Engineer: The target is a DUF2087 domain-containing protein from Catenuloplanes, possibly just one domain of it: MSDADDAAVRTFVRDGRLTAMPGKLSRRRAVLDHLARASFAPGRRYREPEINDILRAWCDGVPGVDHVAIRRYLIDLDILAREDGLYWRAYEA

The starting binder is a nanobody: QVQLVESGGALVQPGGSLRLSCAASGFKFGGFTARWYRQAPGKEREWVAGMYPAADFTSYEDSVKGRFTISRDDARNTVYLQMNSLKPEDTAVYYCNVIKGREYWGQGTQVTVSS

A model of the two together, with the target as the first chain:
């Protein structure tokens, strides 16, 4: 993790939650990579309700951030992969 | 039915230690985010520590870093908060919390740090 990635995490992660969704792509990726490493075990597959419960903890009580948006960003950035209702860590993304 | 029960709160002198427990029934902690909150008299409930499922990732409120440790024992289905170097400002009711479809709270356990 680079110094810039560490700074993004310190800025956007507080009290075990996101403070906001970063607007800049590089910071958004850094923060969501951090979230994924904390939240999802490599090689394990998750059903959508399990993902939702985890992501709600990351944005509970945070205005303007919801778990559906986080889930979509994780897929769009290739941090998670999904198929047939199952989600898993994309190790190469 | 999901239930959380906190225990271990006590009266302790400054500099002392306590270990709080949060026993779960109706579900297993593995795979869920466990959190500890506290509420001091006249104050709003504040987050203290959290444990996300993967790699036992933990995070802490700044004032407790280095003094408090959250951990989980899956065999006992219990989450712990080890509190060291306790200070009078740590006096509060401590609550554990989990999100499983919705938010669940325990009843709380009182920690009092007084000389």

Where do they meet?

Analyst: The site spans the target's helical residues His34, Ala38, Ser39, Glu50, Asp53, Ile54, Arg56, Ala57 and Trp58, with loop residues including Asp15, Gly16, Phe40, Arg44 and Asp60. All three binder CDRs face it. Numbering is sequential along each chain, not an antibody scheme. The structures and binding effects are computed estimates, and none has been tested by experiment. Each trial is compared with the baseline, the best design so far.

Engineer: The first trial is K100V, in CDR3. The binder's Lys100 only grazes the target's Asp53. What happens?

Analyst: It is a predicted loss, and no reliable pose emerges. So slight a contact explains little, though valine's branching next to the backbone may strain the loop.

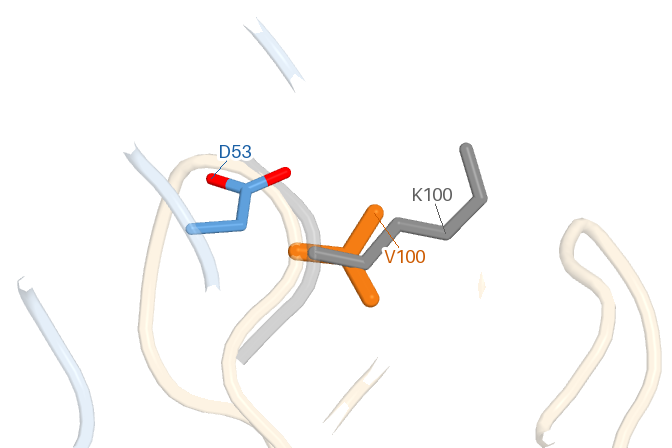
K100V near the target's Asp53, with the old side chain gray, the new one orange and target residues blue. Throughout, dashed lines are the polar contacts of just the one model drawn; the discussion ignores those that don't recur across predictions.

Engineer: What about F57Y in CDR2, where Phe57 rests against the target's His34 and Ala38?

Analyst: Predicted affinity rises, and Tyr57 joins the baseline. It keeps that packing and adds a hydrogen bond to His34, probably the benefit of its hydroxyl. The binder's Phe32 also settles against the target's Asp53.

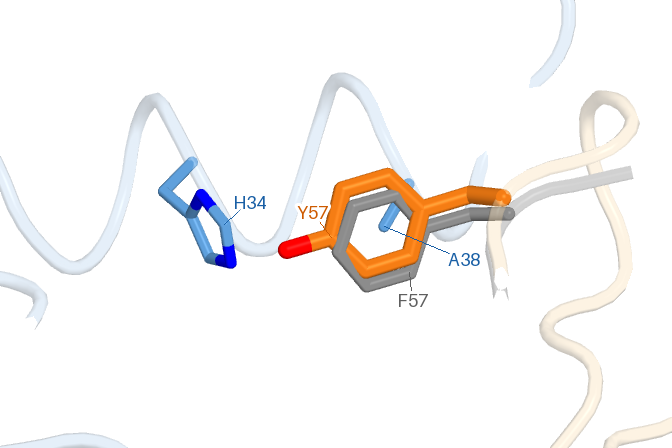
F57Y beside the target's His34 and Ala38.

Engineer: In CDR3, Ile99 lies against the target's Asp53, Arg56 and Ala57. How does I99P fare?

Analyst: The variant is predicted to bind far more weakly, with no dependable placement. Proline has less reach and restricts the backbone, so it may spoil both packing and loop shape.

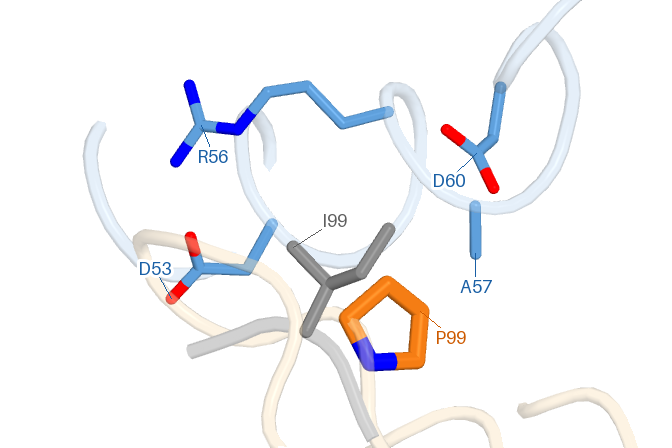
I99P laid onto the earlier design's pose, with the target's Asp53, Arg56, Ala57 and Asp60.

Engineer: And K100I, replacing the lysine that brushes the target's Asp53?

Analyst: A large predicted loss, leaving the pose uncertain. Isoleucine and valine are both uncharged and beta-branched, so lysine's flexibility or its charge near an acidic surface may matter.

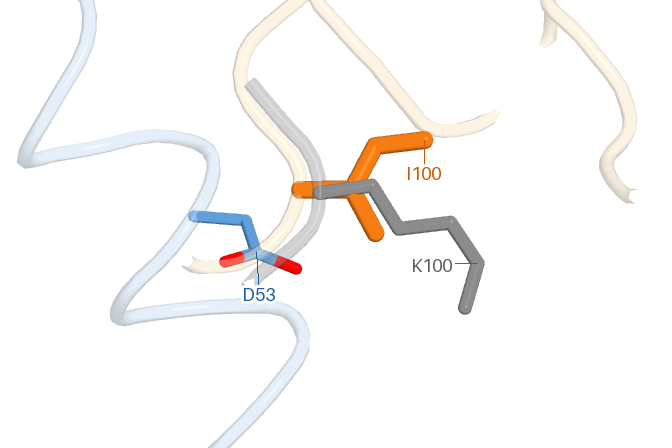
K100I laid onto the earlier design's pose, near the target's Asp53.

Engineer: In CDR1, Gly31 makes only glancing contact with the target's Arg44 and Ile54. What does G31T do?

Analyst: It is predicted to bind more tightly and becomes the baseline. Thr31 packs against Arg44, likely filling space that glycine leaves empty.

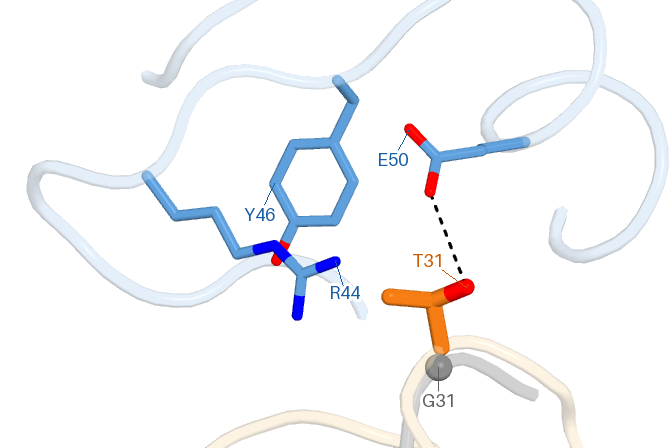
G31T with the target's Arg44, Tyr46 and Glu50.

Engineer: Next door is G30S. Gly30 has no consistent contact with the target.

Analyst: That is a predicted gain, and it is kept. Ser30 itself hardly reaches the target's Arg44, but the binder's Thr31 now hydrogen-bonds to that arginine. Phe32 meets the target's Glu50 and Ile99 its Asp60, while the binder's Pro53 leaves the target's Ile54. Serine may act indirectly, steadying a flexible loop.

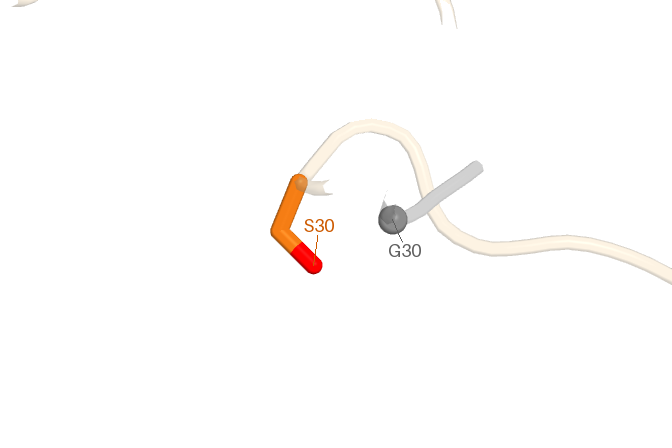
G30S, with no target residue close enough to be drawn.

Engineer: Still in CDR1, Thr33 sits against the target's Ala57. What comes of T33I?

Analyst: Predicted affinity falls sharply. Yet Ile33 touches the target's Ile54 as well as Ala57, and the binder's Arg35 gains packing and a hydrogen bond with Ala57, the latter to its backbone. These contacts don't explain the drop.

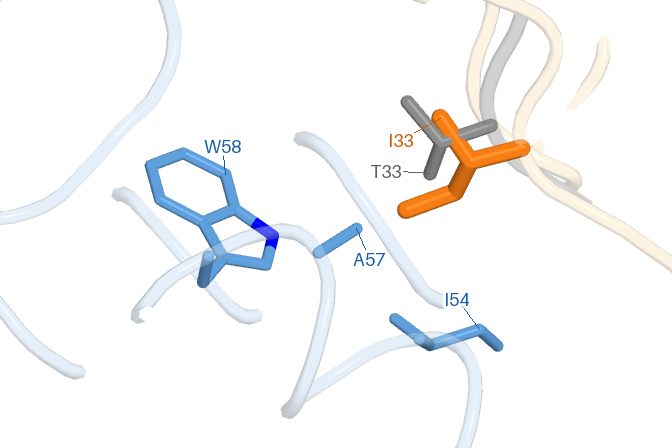
T33I with the target's Ile54, Ala57 and Trp58.

Engineer: Ala54 in CDR2 shares a backbone-to-backbone hydrogen bond with the target's Ala38 and packs on its Ser39 and Phe40. What about A54G?

Analyst: The variant is predicted to bind more weakly. The hydrogen bond survives, but the packing disappears, which suggests that alanine's methyl group makes a useful fit.

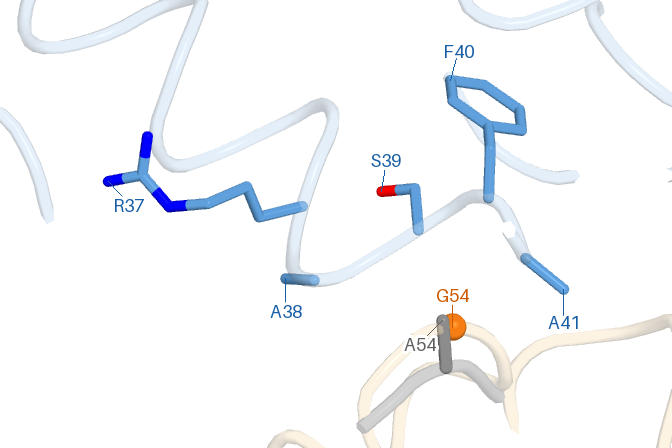
A54G beside the target's Arg37, Ala38, Ser39, Phe40 and Ala41.

Engineer: Now T33I+E103S. Thr33 contacts the target's Ala57, and Glu103 in CDR3 lies near the target's Asp60, which is also negative.

Analyst: Together they give a predicted gain, and both enter the baseline. Ile33 nestles against the target's Ile54, Ala57 and Trp58, while Ser103 has no lasting contact. The binder's Arg35 adds packing on Asp60, and its Ala54 on the target's Ala38.

Since T33I alone is a large predicted loss, E103S makes the difference with isoleucine present, plausibly by removing charge repulsion. E103S is not tried alone, so whether isoleucine adds anything remains open.

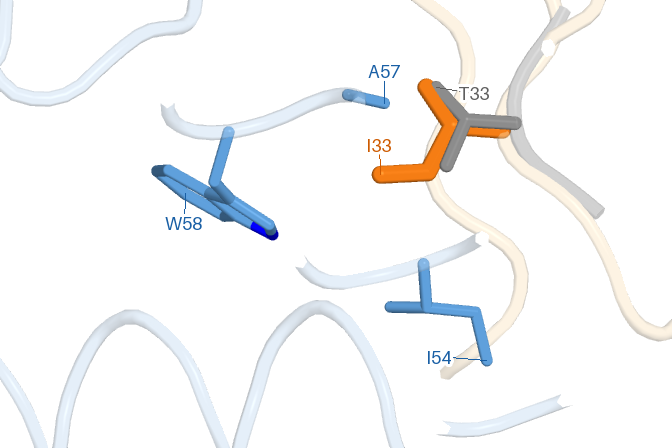
T33I, from T33I+E103S, with the target's Ile54, Ala57 and Trp58.

Engineer: How does A54S go? The binder's Ala54 now touches the target's Ala38, Ser39 and Phe40, and still has its backbone hydrogen bond.

Analyst: Predicted affinity falls. Ser54 retains the bond and the packing on Ala38 but loses Ser39 and Phe40. Taken with glycine, this suggests a spot suited to a small nonpolar group.

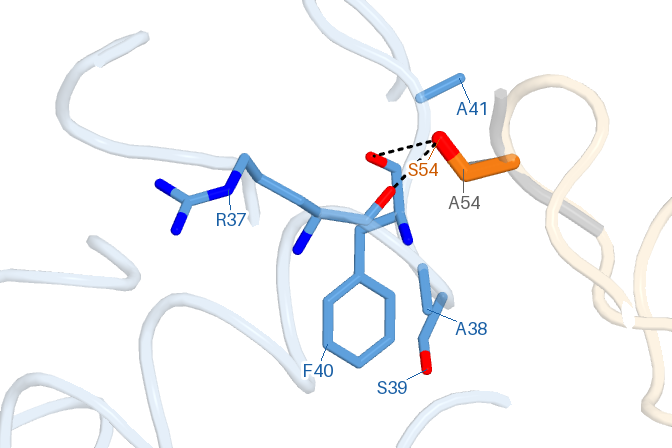
A54S beside the target's Arg37, Ala38, Ser39, Phe40 and Ala41.

Engineer: The binder's Arg35 lies against the target's Asp60 and forms a salt bridge with it. What follows from R35Q?

Analyst: A large predicted loss, with no convincing pose. Glutamine is shorter and neutral, so it cannot form the salt bridge, which probably anchors this side of the interface.

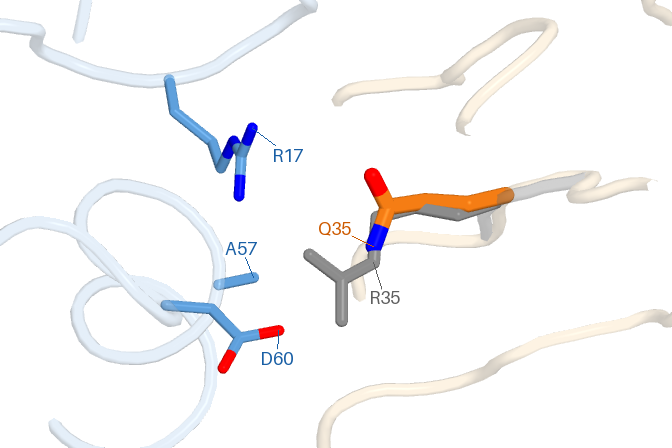
R35Q laid onto the earlier design's pose, with the target's Arg17, Ala57 and Asp60.

Engineer: Then Y57S. The binder's Tyr57 hydrogen-bonds to the target's His34 and packs against both His34 and Ala38.

Analyst: It is predicted to bind much more weakly. Ser57 touches Ala38 and hydrogen-bonds to its backbone, but His34 is lost, as is the packing of the binder's Thr31 on the target's Arg44. A hydroxyl apparently needs the ring to carry it to His34.

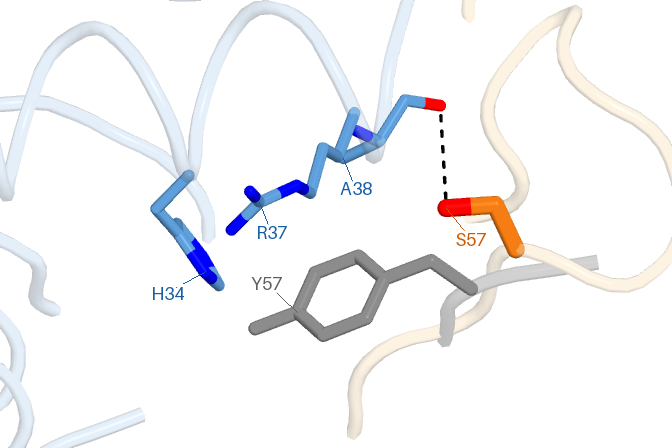
Y57S with the target's His34, Arg37 and Ala38.

Engineer: And Y57L, replacing that same tyrosine against the target's His34 and Ala38?

Analyst: Predicted affinity falls steeply. Leu57 contacts only Ala38, and the binder's Ala54 loses its packing on that residue. Both aromatic side chains reach His34, whereas serine and leucine do not, so a ring seems to matter more than hydrophobicity alone.

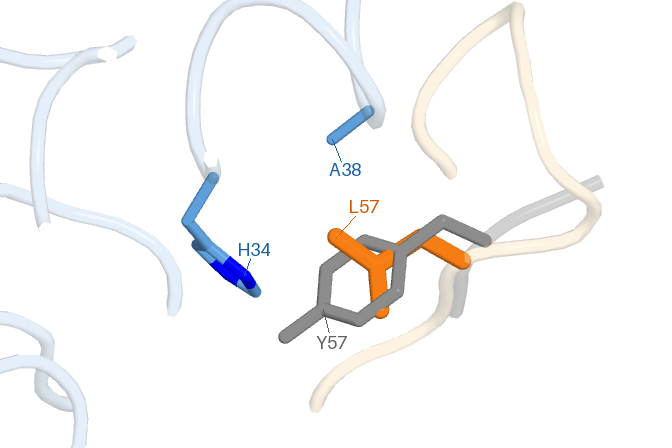
Y57L with the target's His34 and Ala38.

Engineer: Tyr52 in CDR2 hydrogen-bonds to the backbone of the target's Gly16 and packs on Gly16, Ala38 and Trp58. What does Y52L do?

Analyst: It brings a large predicted loss, and the binder finds no clear position. Leucine lacks the hydroxyl and the broad ring that probably let tyrosine bridge the target's loop and helices.

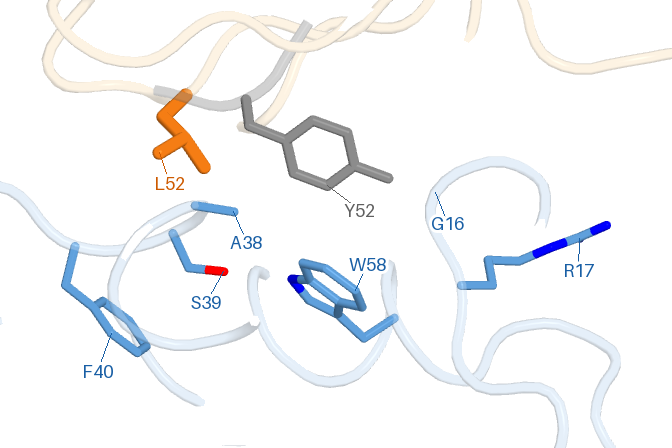
Y52L with the target's Gly16, Arg17, Ala38, Ser39, Phe40 and Trp58.

Engineer: What about S30F+G101S? In the baseline, Ser30 hydrogen-bonds through its backbone to the target's Arg44, and Gly101 in CDR3 does likewise to the target's Asp53.

Analyst: The pair is predicted to bind far more weakly, without a trustworthy pose. A bulky ring could disturb CDR1, or a new side chain could crowd CDR3, but this trial cannot separate the substitutions.

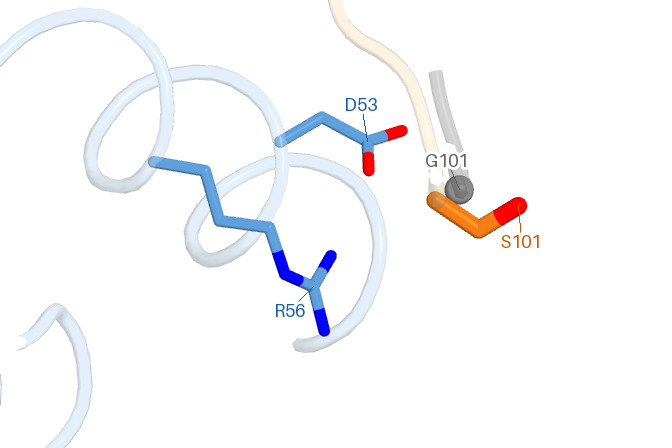
G101S, from S30F+G101S, with the target's Asp53 and Arg56.

Engineer: Phe32 in CDR1 leans on the target's Glu50 and Asp53. How does F32G turn out?

Analyst: Predicted affinity falls a long way. Gly32 holds no stable contact, the binder's Ser30 and Thr31 lose their hydrogen bonds to the target's Arg44, and Arg35 loses its packing on Asp60. The binder's Asp62 also comes near the target's like-charged Asp15. The ring probably supports the whole loop as well as covering the helix.

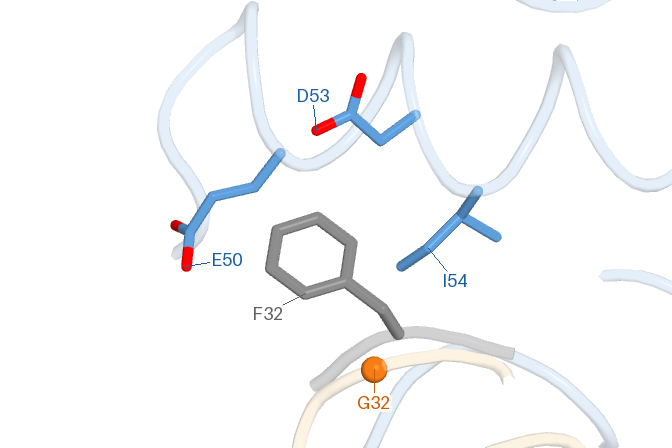
F32G with the target's Glu50, Asp53 and Ile54.

Engineer: And G101T, at the glycine whose backbone bonds to the target's Asp53?

Analyst: The result is a large predicted loss, with the pose unresolved. Glycine may allow a close approach or a backbone turn that threonine cannot. That would also fit the variant containing Ser101, though it doesn't prove serine responsible there.

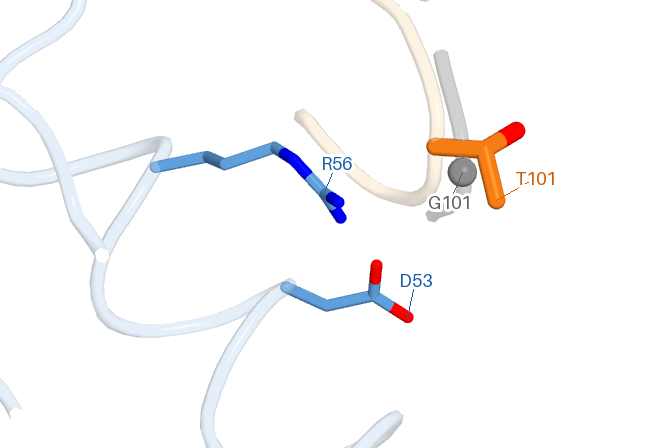
G101T with the target's Asp53 and Arg56.

Engineer: What of Y52N? The binder's Tyr52 bonds to the target's Gly16 backbone and lies against Gly16, Ala38 and Trp58.

Analyst: This variant is predicted to bind much more weakly, and its placement is unreliable. Asparagine can hydrogen-bond but is probably too short to span the gap. Neither its polarity nor leucine's hydrophobicity appears to replace tyrosine.

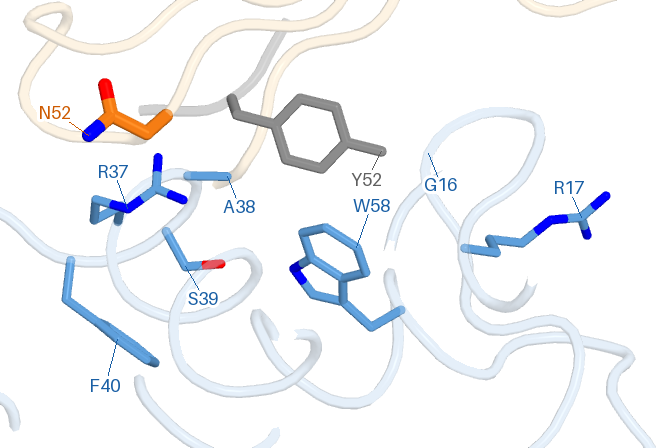
Y52N with the target's Gly16, Arg17, Arg37, Ala38, Ser39, Phe40 and Trp58.

Engineer: Which design comes out best overall?

Analyst: The one carrying G30S+G31T+T33I+F57Y+E103S, which has a confidently modelled interface and a large predicted gain over the start. Its sequence is: QVQLVESGGALVQPGGSLRLSCAASGFKFSTFIARWYRQAPGKEREWVAGMYPAADYTSYEDSVKGRFTISRDDARNTVYLQMNSLKPEDTAVYYCNVIKGRSYWGQGTQVTVSS

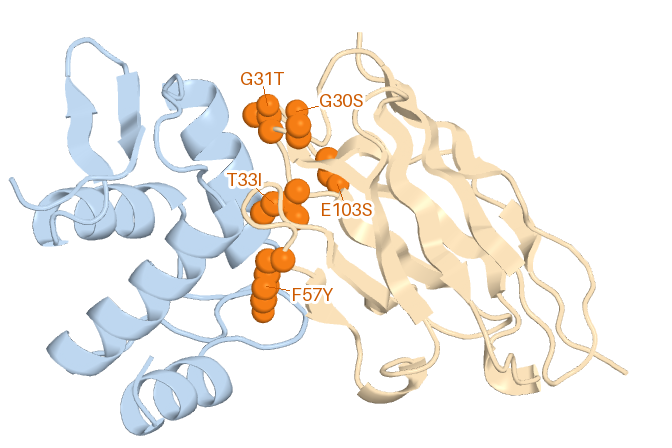
The whole final complex, with the target pale blue, the binder pale orange and side chains that differ from the start as orange spheres.

Engineer: So what does this target want from a binder?

Analyst: In CDR2, the predictions favor aromatic rings with hydroxyls: Tyr52 between the target's Gly16, Ala38 and Trp58, and Tyr57 against its His34. Between them, the binder's small, nonpolar Ala54 suits the target's Ala38, Ser39 and Phe40.

In CDR1, they favor small polar Ser30 and Thr31 by the target's Arg44, Phe32's ring over its Glu50 and Asp53, and positive Arg35 paired with its Asp60. Ile33 fits the target's hydrophobic Ile54, Ala57 and Trp58, but is favored only alongside Ser103. In CDR3, they favor hydrophobic Ile99 against the helix, lysine at 100, glycine at 101 and a neutral residue at 103.

The predictions argue against removing the binder's rings at 32, 52 or 57, losing the charge at 35, or placing proline at 99 or beta-branched residues at 100 or 101. Negative charge near the target's Asp60 also looks best avoided, and extra contacts alone do not guarantee a predicted gain.